Mutating a minibinder against an iron-containing alcohol dehydrogenase

The target is an iron-containing alcohol dehydrogenase from Enterobacteriaceae.

Target sequence: MAIGQEITALYGIDHARTLAIVMPALWRLCKKEKAEKLAQYGARVWNIPESDSEKMADEAINATVEFFEQMGVKTRLSDYGLGAEDISAVIGKLKEHGHIALGEHGKITAEVAETILNMAL

Starting binder: LLIIMFLIFLEQLLKSGNFSKKQEKRIKKMIDFFKDPDNMEAFEEEYEEEMESFFKLVSSFVN

Folding the sequences together gives this model.
Amino acid sequence: MAIGQEITALYGIDHARTLAIVMPALWRLCKKEKAEKLAQYGARVWNIPESDSEKMADEAINATVEFFEQMGVKTRLSDYGLGAEDISAVIGKLKEHGHIALGEHGKITAEVAETILNMAL
Amino acid sequence: LLIIMFLIFLEQLLKSGNFSKKQEKRIKKMIDFFKDPDNMEAFEEEYEEEMESFFKLVSSFVN
């Protein structure tokens, strides 16, 4: 493999670390809203035999996390030495500096962001 | 934004050649599922700019 692919892989690793942490937490936050699609994902990709959509969604998310960890991709902020104090400090700084809404029309508030980050510990 | 980046990540894992055939089959199934336009739309975040800001915030923790 060429040196350029190694540099690309390093940039991809930074995004992959963030994605592997954020995506499961977001799916858990939106589980009820996305339960049918997460269940389809669990059935089609993971062959999970559960019939309850929310339980299937949980199992599909867990399977995805376990798969990434088996492949050596860390899925939790605690795997990087971060804890609840670090999350609270960053959220506090966002509130102090007026960065209290992270979504269109404020749907991703500082409180929602804190919830997502705590789910990813 | 995030689901497209996720697909790129999955494709990079598949190309790495570092995984078993069973693992590669699973990665291909994940890619096929999320490349379906209906599934991609279902998992796409509506607030791309705000999600990018959140993504950058999280990235600052792990870099």

All structures and binding changes here are computed predictions, not experimental observations.

1. In the starting binder, the first template, Ile3 grazes target Met23, Phe9 meets target Ala16 and Phe68, and Lys56 has no lasting partner. Would Ile3Met/Phe9Met/Lys56Asn be a step backward? Result: No, predicted binding stands still, so the template stays. Met3 reaches target Trp27, while Met9 keeps both contacts and adds Leu19. Flexible, nonpolar methionine can apparently replace the ring.

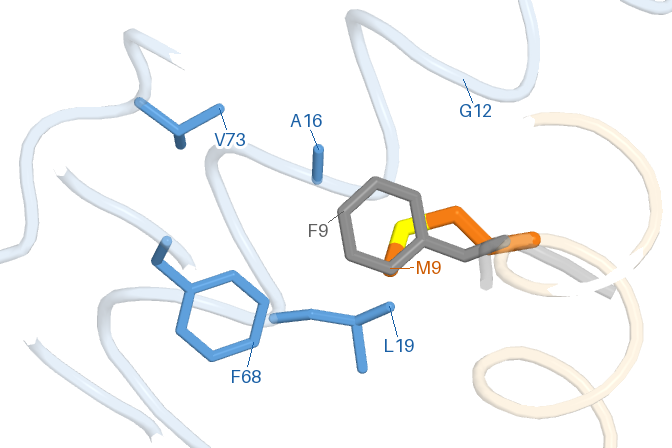
Phe9Met near target Ala16, Leu19 and Phe68, with the old side chain gray, the new orange and target residues blue. In every panel, a dashed line is a polar contact in that particular model; only those that persist from model to model count as bonds in the text.

2. Binder Arg26 hydrogen-bonds to target Val45's backbone, Ala42 to Lys34. Phe54 lies against target Val22, Ala113, Ile116 and Leu117, and Val62 against Ile21 and Tyr80. Should we expect Arg26Pro/Ala42Ser/Phe54Tyr/Val62Leu to boost binding? Result: No, expect a decline. Pro26 loses its hydrogen bond, and Tyr54 trades target Val22 and Ile116 for Leu102. A hydroxyl may suit this greasy patch poorly.

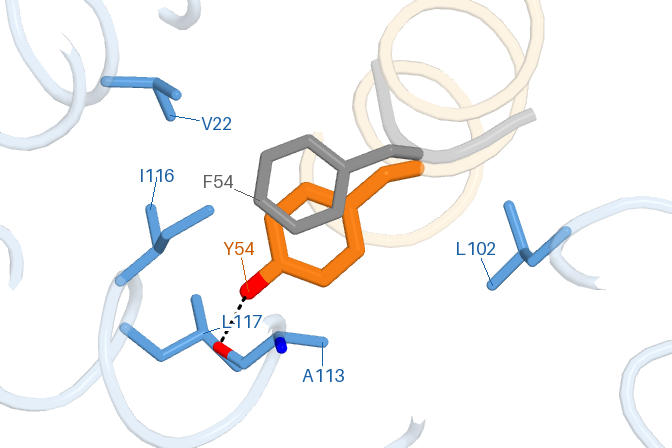
Phe54Tyr among target Val22, Ala113, Ile116 and Leu117.

3. Binder Tyr47 touches target Lys107. In helix 4, Phe55 covers target His15, Thr18 and Leu19, while Leu57 and Phe61 share Val90. Is Tyr47Asn/Phe55Glu/Leu57Ile/Phe61Leu predicted to improve on the template? Result: No, they are roughly equal. Packing thins at all four positions, but Glu55 hydrogen-bonds to target His15, perhaps compensating.

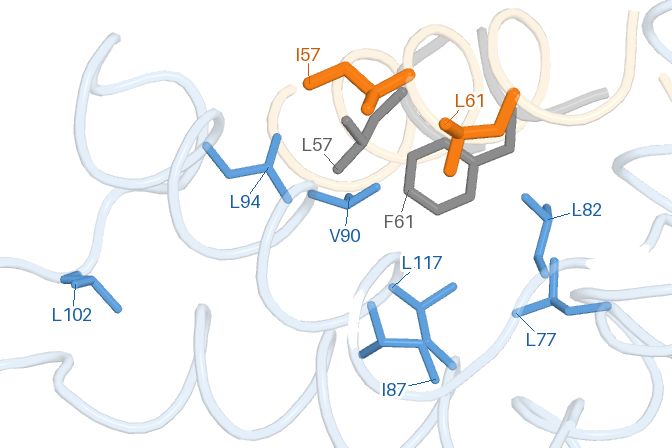
Phe61Leu and Leu57Ile near target Leu82, Val90 and Leu94.

4. Binder Phe33, in helix 2, rests on target Gln40, Tyr41, Arg44 and Val45. Tyr47 touches target Lys107, and Glu50 touches Leu102. Does Phe33Tyr/Tyr47Asp/Glu50Asp raise predicted binding? Result: It does, and this variant becomes the template. Tyr33 keeps the ring's packing and adds hydrogen bonds to target Gln40 and the Lys37 backbone, while both aspartates only brush the loop around Leu102. The bonds may help, but no mutation is tested alone.

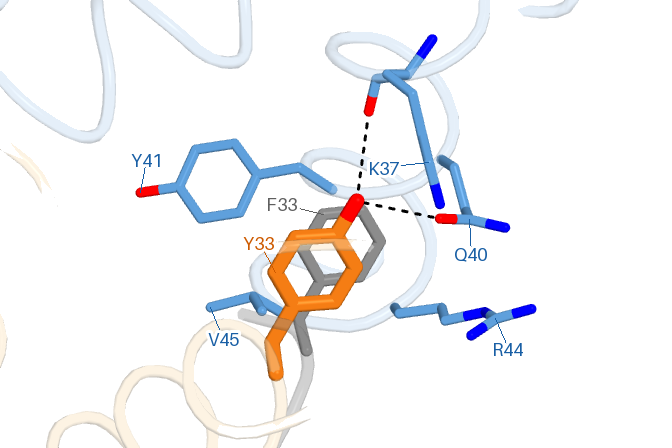
Phe33Tyr beside target Lys37, Gln40 and Tyr41.

5. Binder Leu7 lacks a stable partner, Phe9 contacts target Ala16 and Phe68 among others, Phe19 meets target Met71, and Tyr33 bonds to Gln40 and Lys37. Does Leu7Ala/Phe9Tyr/Phe19Met/Tyr33Gln hold the target as well as before? Result: No, it is predicted to hold far less well. The model cannot place it reliably. Losing the ring at 33 or adding polarity at 9 could be responsible.

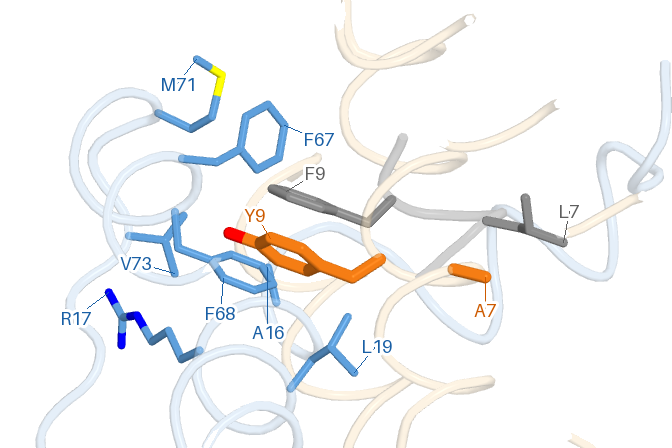
Phe9Tyr and Leu7Ala overlaid on the template's pose, near target Ala16 and Phe68.

6. In helix 1, binder Phe6 and Phe9 share target Phe68. Asp50 skims target Leu102, and Phe54 occupies the patch around Ile116. Does Phe6Tyr/Phe9Leu/Asp50Glu/Phe54Tyr make a better or a worse binder? Result: A far worse one, by prediction. Tyr6 adds target Trp27, but Leu9 loses Ile13 and Val73, and Tyr54 loses Val22, Ile116 and Leu117. Two hydroxyls in nonpolar surroundings may be costly.

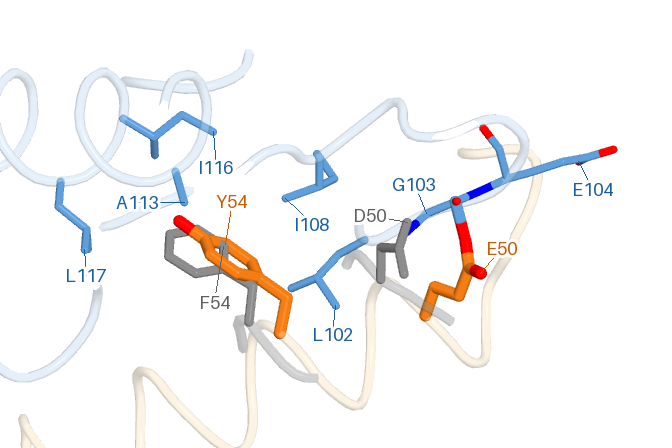
Phe54Tyr and Asp50Glu near target Leu102, Ile116 and Leu117.

7. Binder Ile8 touches target Ile7, Asp38 and Ala42 in helix 3 adjoin target Lys37, and Glu45 meets Leu26. Would Ile8Asn/Asp38Ser/Ala42Pro/Glu45Asp be a step backward? Result: Yes, predicted binding worsens. Ser38 gains a backbone hydrogen bond to target Lys37 and Asp45 moves to Lys107, but Asn8 loses contact. Pro42 keeps its partners yet may strain the helix.

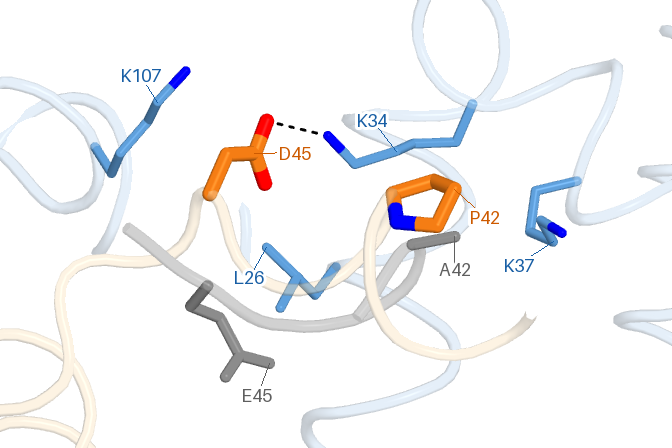
Ala42Pro and Glu45Asp near target Lys34, Lys37 and Lys107.

8. Binder Leu2 contacts target Leu19 and Met23, while Asp38 and Asp50 only graze the target. Should we expect Leu2Val/Asp38Gly/Asp50Glu to boost binding? Result: No, expect no change. Val2 keeps target Met23, and the other two remain marginal, so little seems to be at stake.

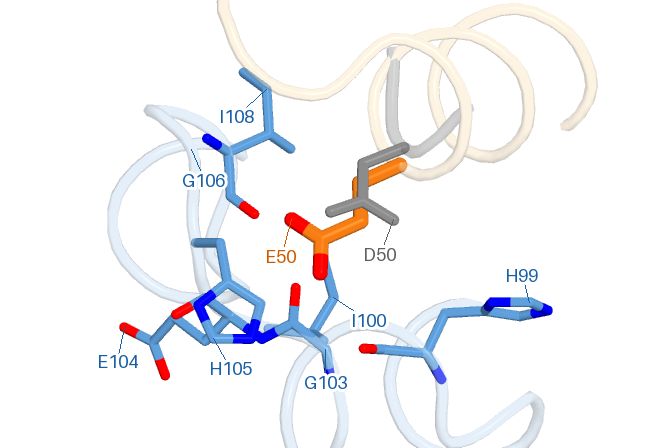
Asp50Glu beside target Ile100, His105 and Gly106.

9. Binder Phe6 meets target Leu19, Met23 and Phe68, and Gln12 touches Thr8. Arg26 hydrogen-bonds to target Val45, Tyr33 to Gln40 and Lys37. Is Phe6Leu/Gln12Ser/Arg26Lys/Tyr33Phe predicted to improve on the template? Result: No, they are about level. Leu6 retains target Leu19 and Met23, and Lys26 preserves its bond. Phe33 keeps the packing without hydrogen bonds, suggesting that the ring matters more than the hydroxyl.

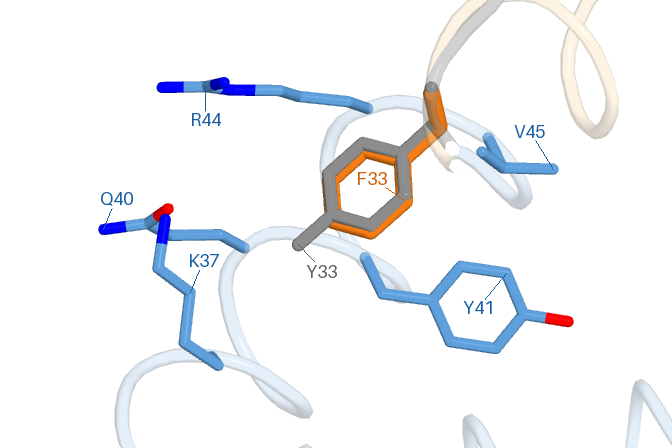
Tyr33Phe against target Gln40, Tyr41, Arg44 and Val45.

10. Binder Leu10 touches target Phe67, Gln23 grazes Met71, Tyr33 lies on Tyr41 and its neighbors, and Val62 meets Ile21 and Tyr80. Does Leu10Tyr/Gln23Lys/Tyr33Thr/Val62Leu raise predicted binding? Result: It doesn't; it lowers it sharply. No dependable placement emerges. As in variant 5, the ring at 33 is gone, a plausible but unisolated cause.

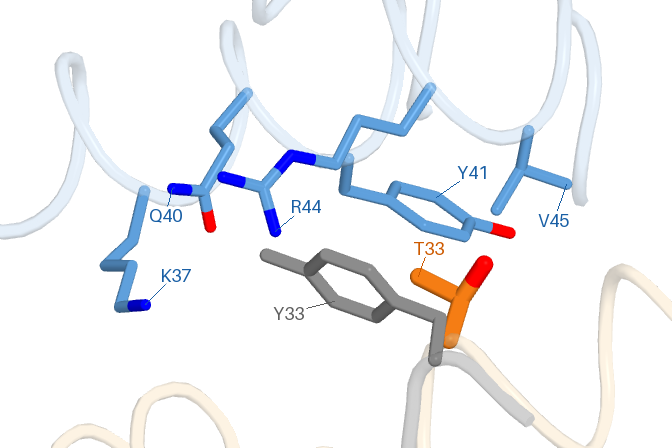
Tyr33Thr overlaid on the template's pose, near target Tyr41 and Val45.

11. Binder Arg26 hydrogen-bonds to target Val45, and Asn63 to Asp14. Asp50 and Met51 make only glancing contacts. Does Arg26Pro/Asp50Gln/Met51Leu/Asn63His hold the target as well as before? Result: Yes, just as well in the model. Both bonds vanish, though Pro26 still touches target Trp46 and His63 meets Asp14 and Arg17. The bonds seem dispensable, which points away from Arg26Pro as the cause in variant 2.

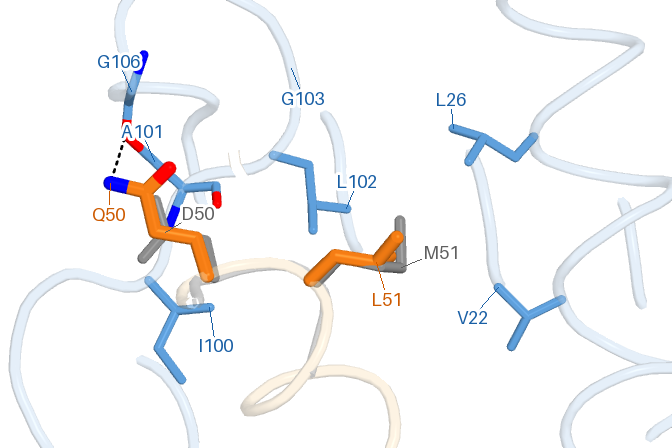
Asp50Gln and Met51Leu near target Leu26 and Leu102.

12. Binder Phe6 sits against target Leu19, Met23 and Phe68, Gln12 against Thr8, and Phe61 against Ala89 and Val90. Does Phe6Lys/Gln12Ala/Phe61Leu make a better or a worse binder? Result: A much worse one is predicted, with no trustworthy bound arrangement. Variants 3 and 9 tolerate Leu61 and a small residue at 12, so suspicion falls on lysine's charge in a hydrophobic site.

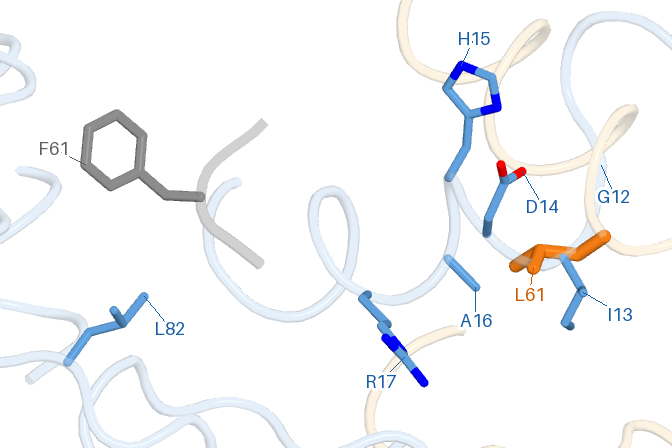
Phe61Leu overlaid on the template's pose, with target Arg17 and Leu82.

13. Binder Phe34 contacts target Trp27 and Tyr41, and Asp38 skims Lys37. Phe55 covers target His15, Thr18 and Leu19, and Phe61 meets Ala89 and Val90. Would Phe34Leu/Asp38His/Phe55Ile/Phe61Arg be a step backward? Result: Yes, modelled binding worsens. Arg61 forms a salt bridge with target Asp86, but Leu34 loses both aromatic partners, which may outweigh it.

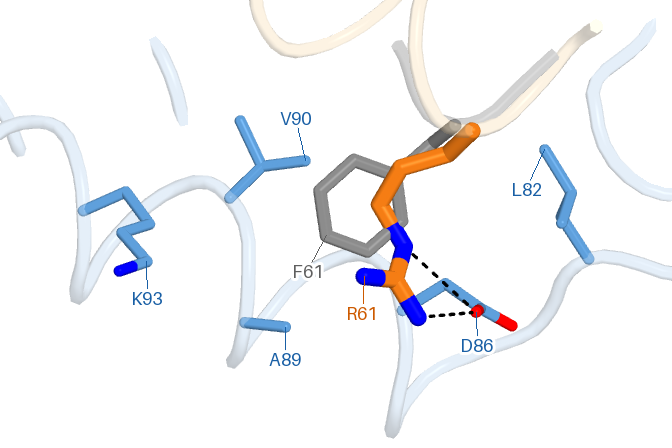
Phe61Arg near target Leu82, Asp86 and Val90.

14. Binder Phe6 lies on target Leu19, Met23 and Phe68, Gln23 brushes Met71, and Val58 touches Thr18. Should we expect Phe6Ser/Gln23Val/Val58Phe to boost binding? Result: No, expect a steep decline. The model finds no convincing fit. Serine probably leaves the hydrophobic site unfilled, and Phe58 may crowd helix 4 against the target.

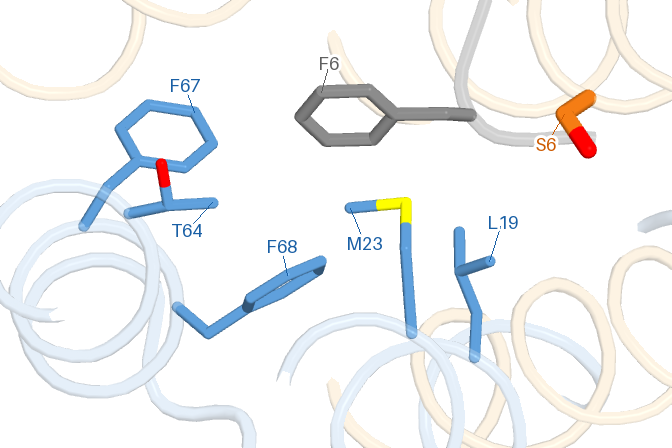
Phe6Ser overlaid on the template's pose, near target Leu19, Met23 and Phe68.

15. Binder Glu11 has no regular partner, and Asp47 skims the target's Leu102 loop. Phe55 covers target His15, Thr18 and Leu19, and Leu57 meets Lys93 and Leu94. Is Glu11Gln/Asp47Ala/Phe55Val/Leu57Pro predicted to improve on the template? Result: No, it is a large step backward. The binder shifts, and none of the new residues keeps a contact. Proline, lacking a backbone NH, probably disrupts helix 4.

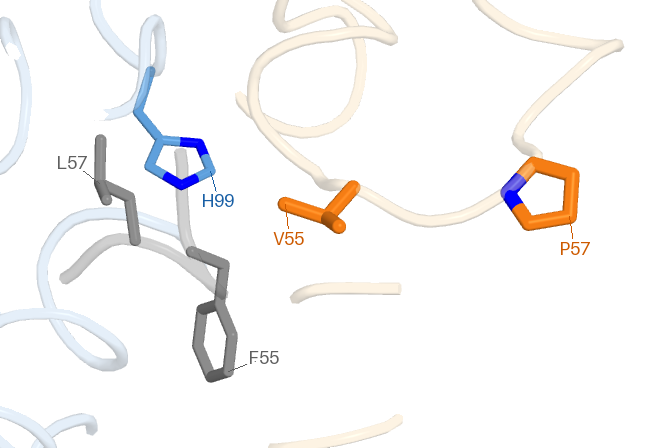
Phe55Val and Leu57Pro near target His99, with the old binder overlaid on the new pose.

16. Binder Met5 touches target Tyr11 and His15, and Lys29 hydrogen-bonds to target Arg44's backbone. Phe55 lies by target Thr18, Phe61 by Ala89 and Val90. Does Met5Leu/Lys29Asn/Phe55Met/Phe61Ile raise predicted binding? Result: It does, making this the template. Asn29 loses the bond, but Leu5 reaches target Ile7 and Leu19, Met55 reaches Val22, and Ile61 meets Leu82. Together, slimmer side chains at 55 and 61 may seat helix 4 better.

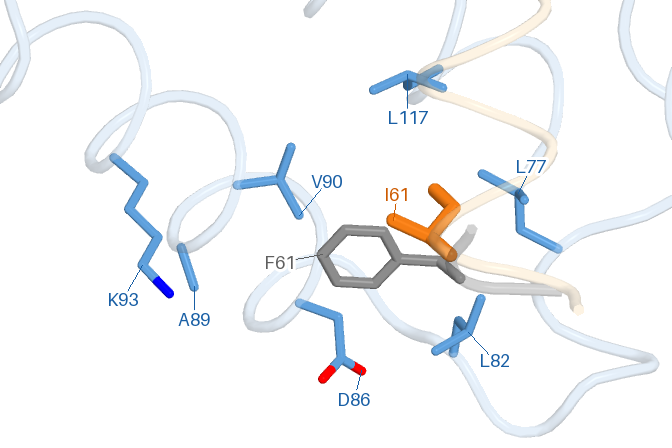
Phe61Ile near target Leu82, Ala89 and Val90.

17. In this template, binder Asp47 hydrogen-bonds to target His105, and Asp50 to the Gly106 and Lys107 backbone. Phe54 and Met55 share target Val22. Does Asp47Phe/Asp50Leu/Phe54Lys/Met55Ile hold the target as well as before? Result: No, the predicted hold is far weaker. The binder moves, the bonds disappear, and Lys54 ends up at target Leu29. Its charge likely cannot settle in the nonpolar patch.

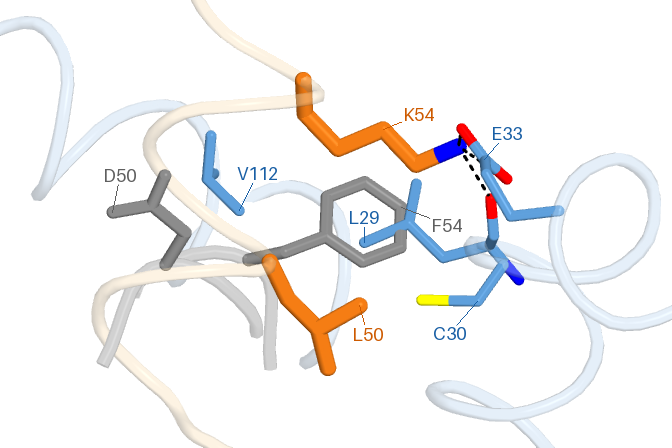
Asp50Leu and Phe54Lys near target Leu29 and Cys30, with the old binder overlaid on the new pose.

18. Binder Phe6 meets target Leu19, Met23 and Phe68. Ile8 touches target Thr8 and Tyr11, Ile27 touches Phe67, and Met51 touches Leu26. Does Phe6Tyr/Ile8Asp/Ile27Leu/Met51Leu make a better or a worse binder? Result: A far worse one, as modelled. Tyr6 swaps target Leu19 for Trp27, and Asp8 loses contact. Added polarity probably loosens helix 1, echoing variants 6 and 7.

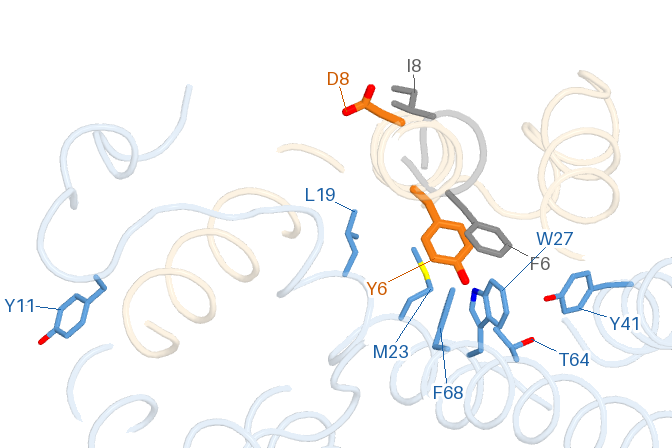
Phe6Tyr and Ile8Asp near target Tyr11, Leu19 and Trp27.

19. Binder Phe9 contacts target Tyr11, Ala16, Phe68, Met71 and Val73. Asp50 bonds to target Gly106 and Lys107, and Met55 meets Thr18 and Val22. Would Phe9Leu/Asp50Asn/Met55Trp be a step backward? Result: Yes, predicted binding worsens greatly. Leu9 loses target Tyr11, Met71 and Val73, Asn50 bonds to His99 instead, and Trp55 turns to His15 and Leu19. Leucine may lack the reach needed at 9, and tryptophan may be too bulky.

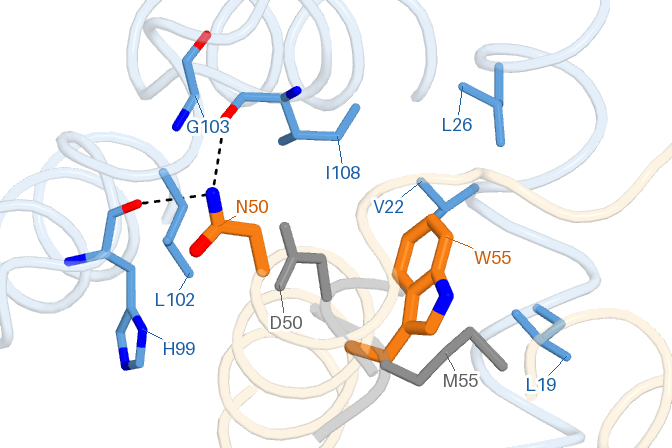
Asp50Asn and Met55Trp near target Leu19, His99 and Leu102.

The best predicted design is variant 16, which carries Met5Leu/Lys29Asn/Phe33Tyr/Tyr47Asp/Glu50Asp/Phe55Met/Phe61Ile relative to the start.

Final binder: LLIILFLIFLEQLLKSGNFSKKQEKRIKNMIDYFKDPDNMEAFEEEDEEDMESFMKLVSSIVN

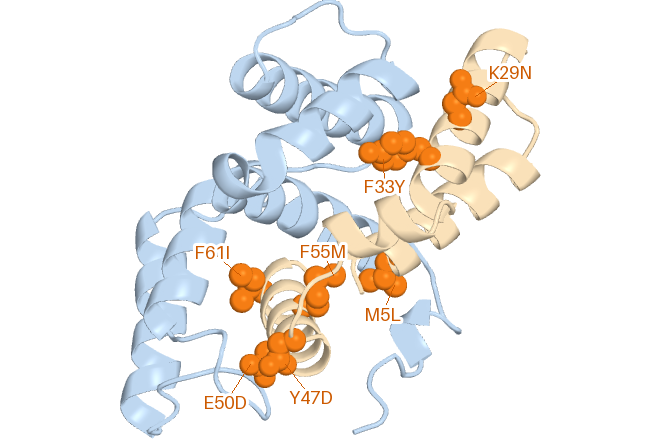
The final complex, with the target pale blue, the binder pale orange and mutated side chains as orange spheres.

The predictions favor a mostly hydrophobic interface, though every variant combines mutations, so individual preferences are inferences. Binder helix 1 needs nonpolar side chains facing target Tyr11, Leu19, Met23 and Phe68: phenylalanine or leucine at 6, phenylalanine or methionine at 9, and isoleucine at 8. Helix 2 does best with aromatic rings at 33 and 34, around target Tyr41. Helix 4 favors Phe54 against target Val22, Ile116 and Leu117, with medium-sized hydrophobic residues at 55 and 61, although both tolerate some variety. Aspartates at 47 and 50 suit the target's His105 to Lys107 loop in the final model.

The predictions disfavor hydroxyls or charges at binder positions 6 and 54, polar residues at 8, leucine at 9, loss of the rings at 33 and 34, and proline at 42 or 57. A new hydrogen bond or salt bridge does not appear to rescue a variant that gives up its central packing.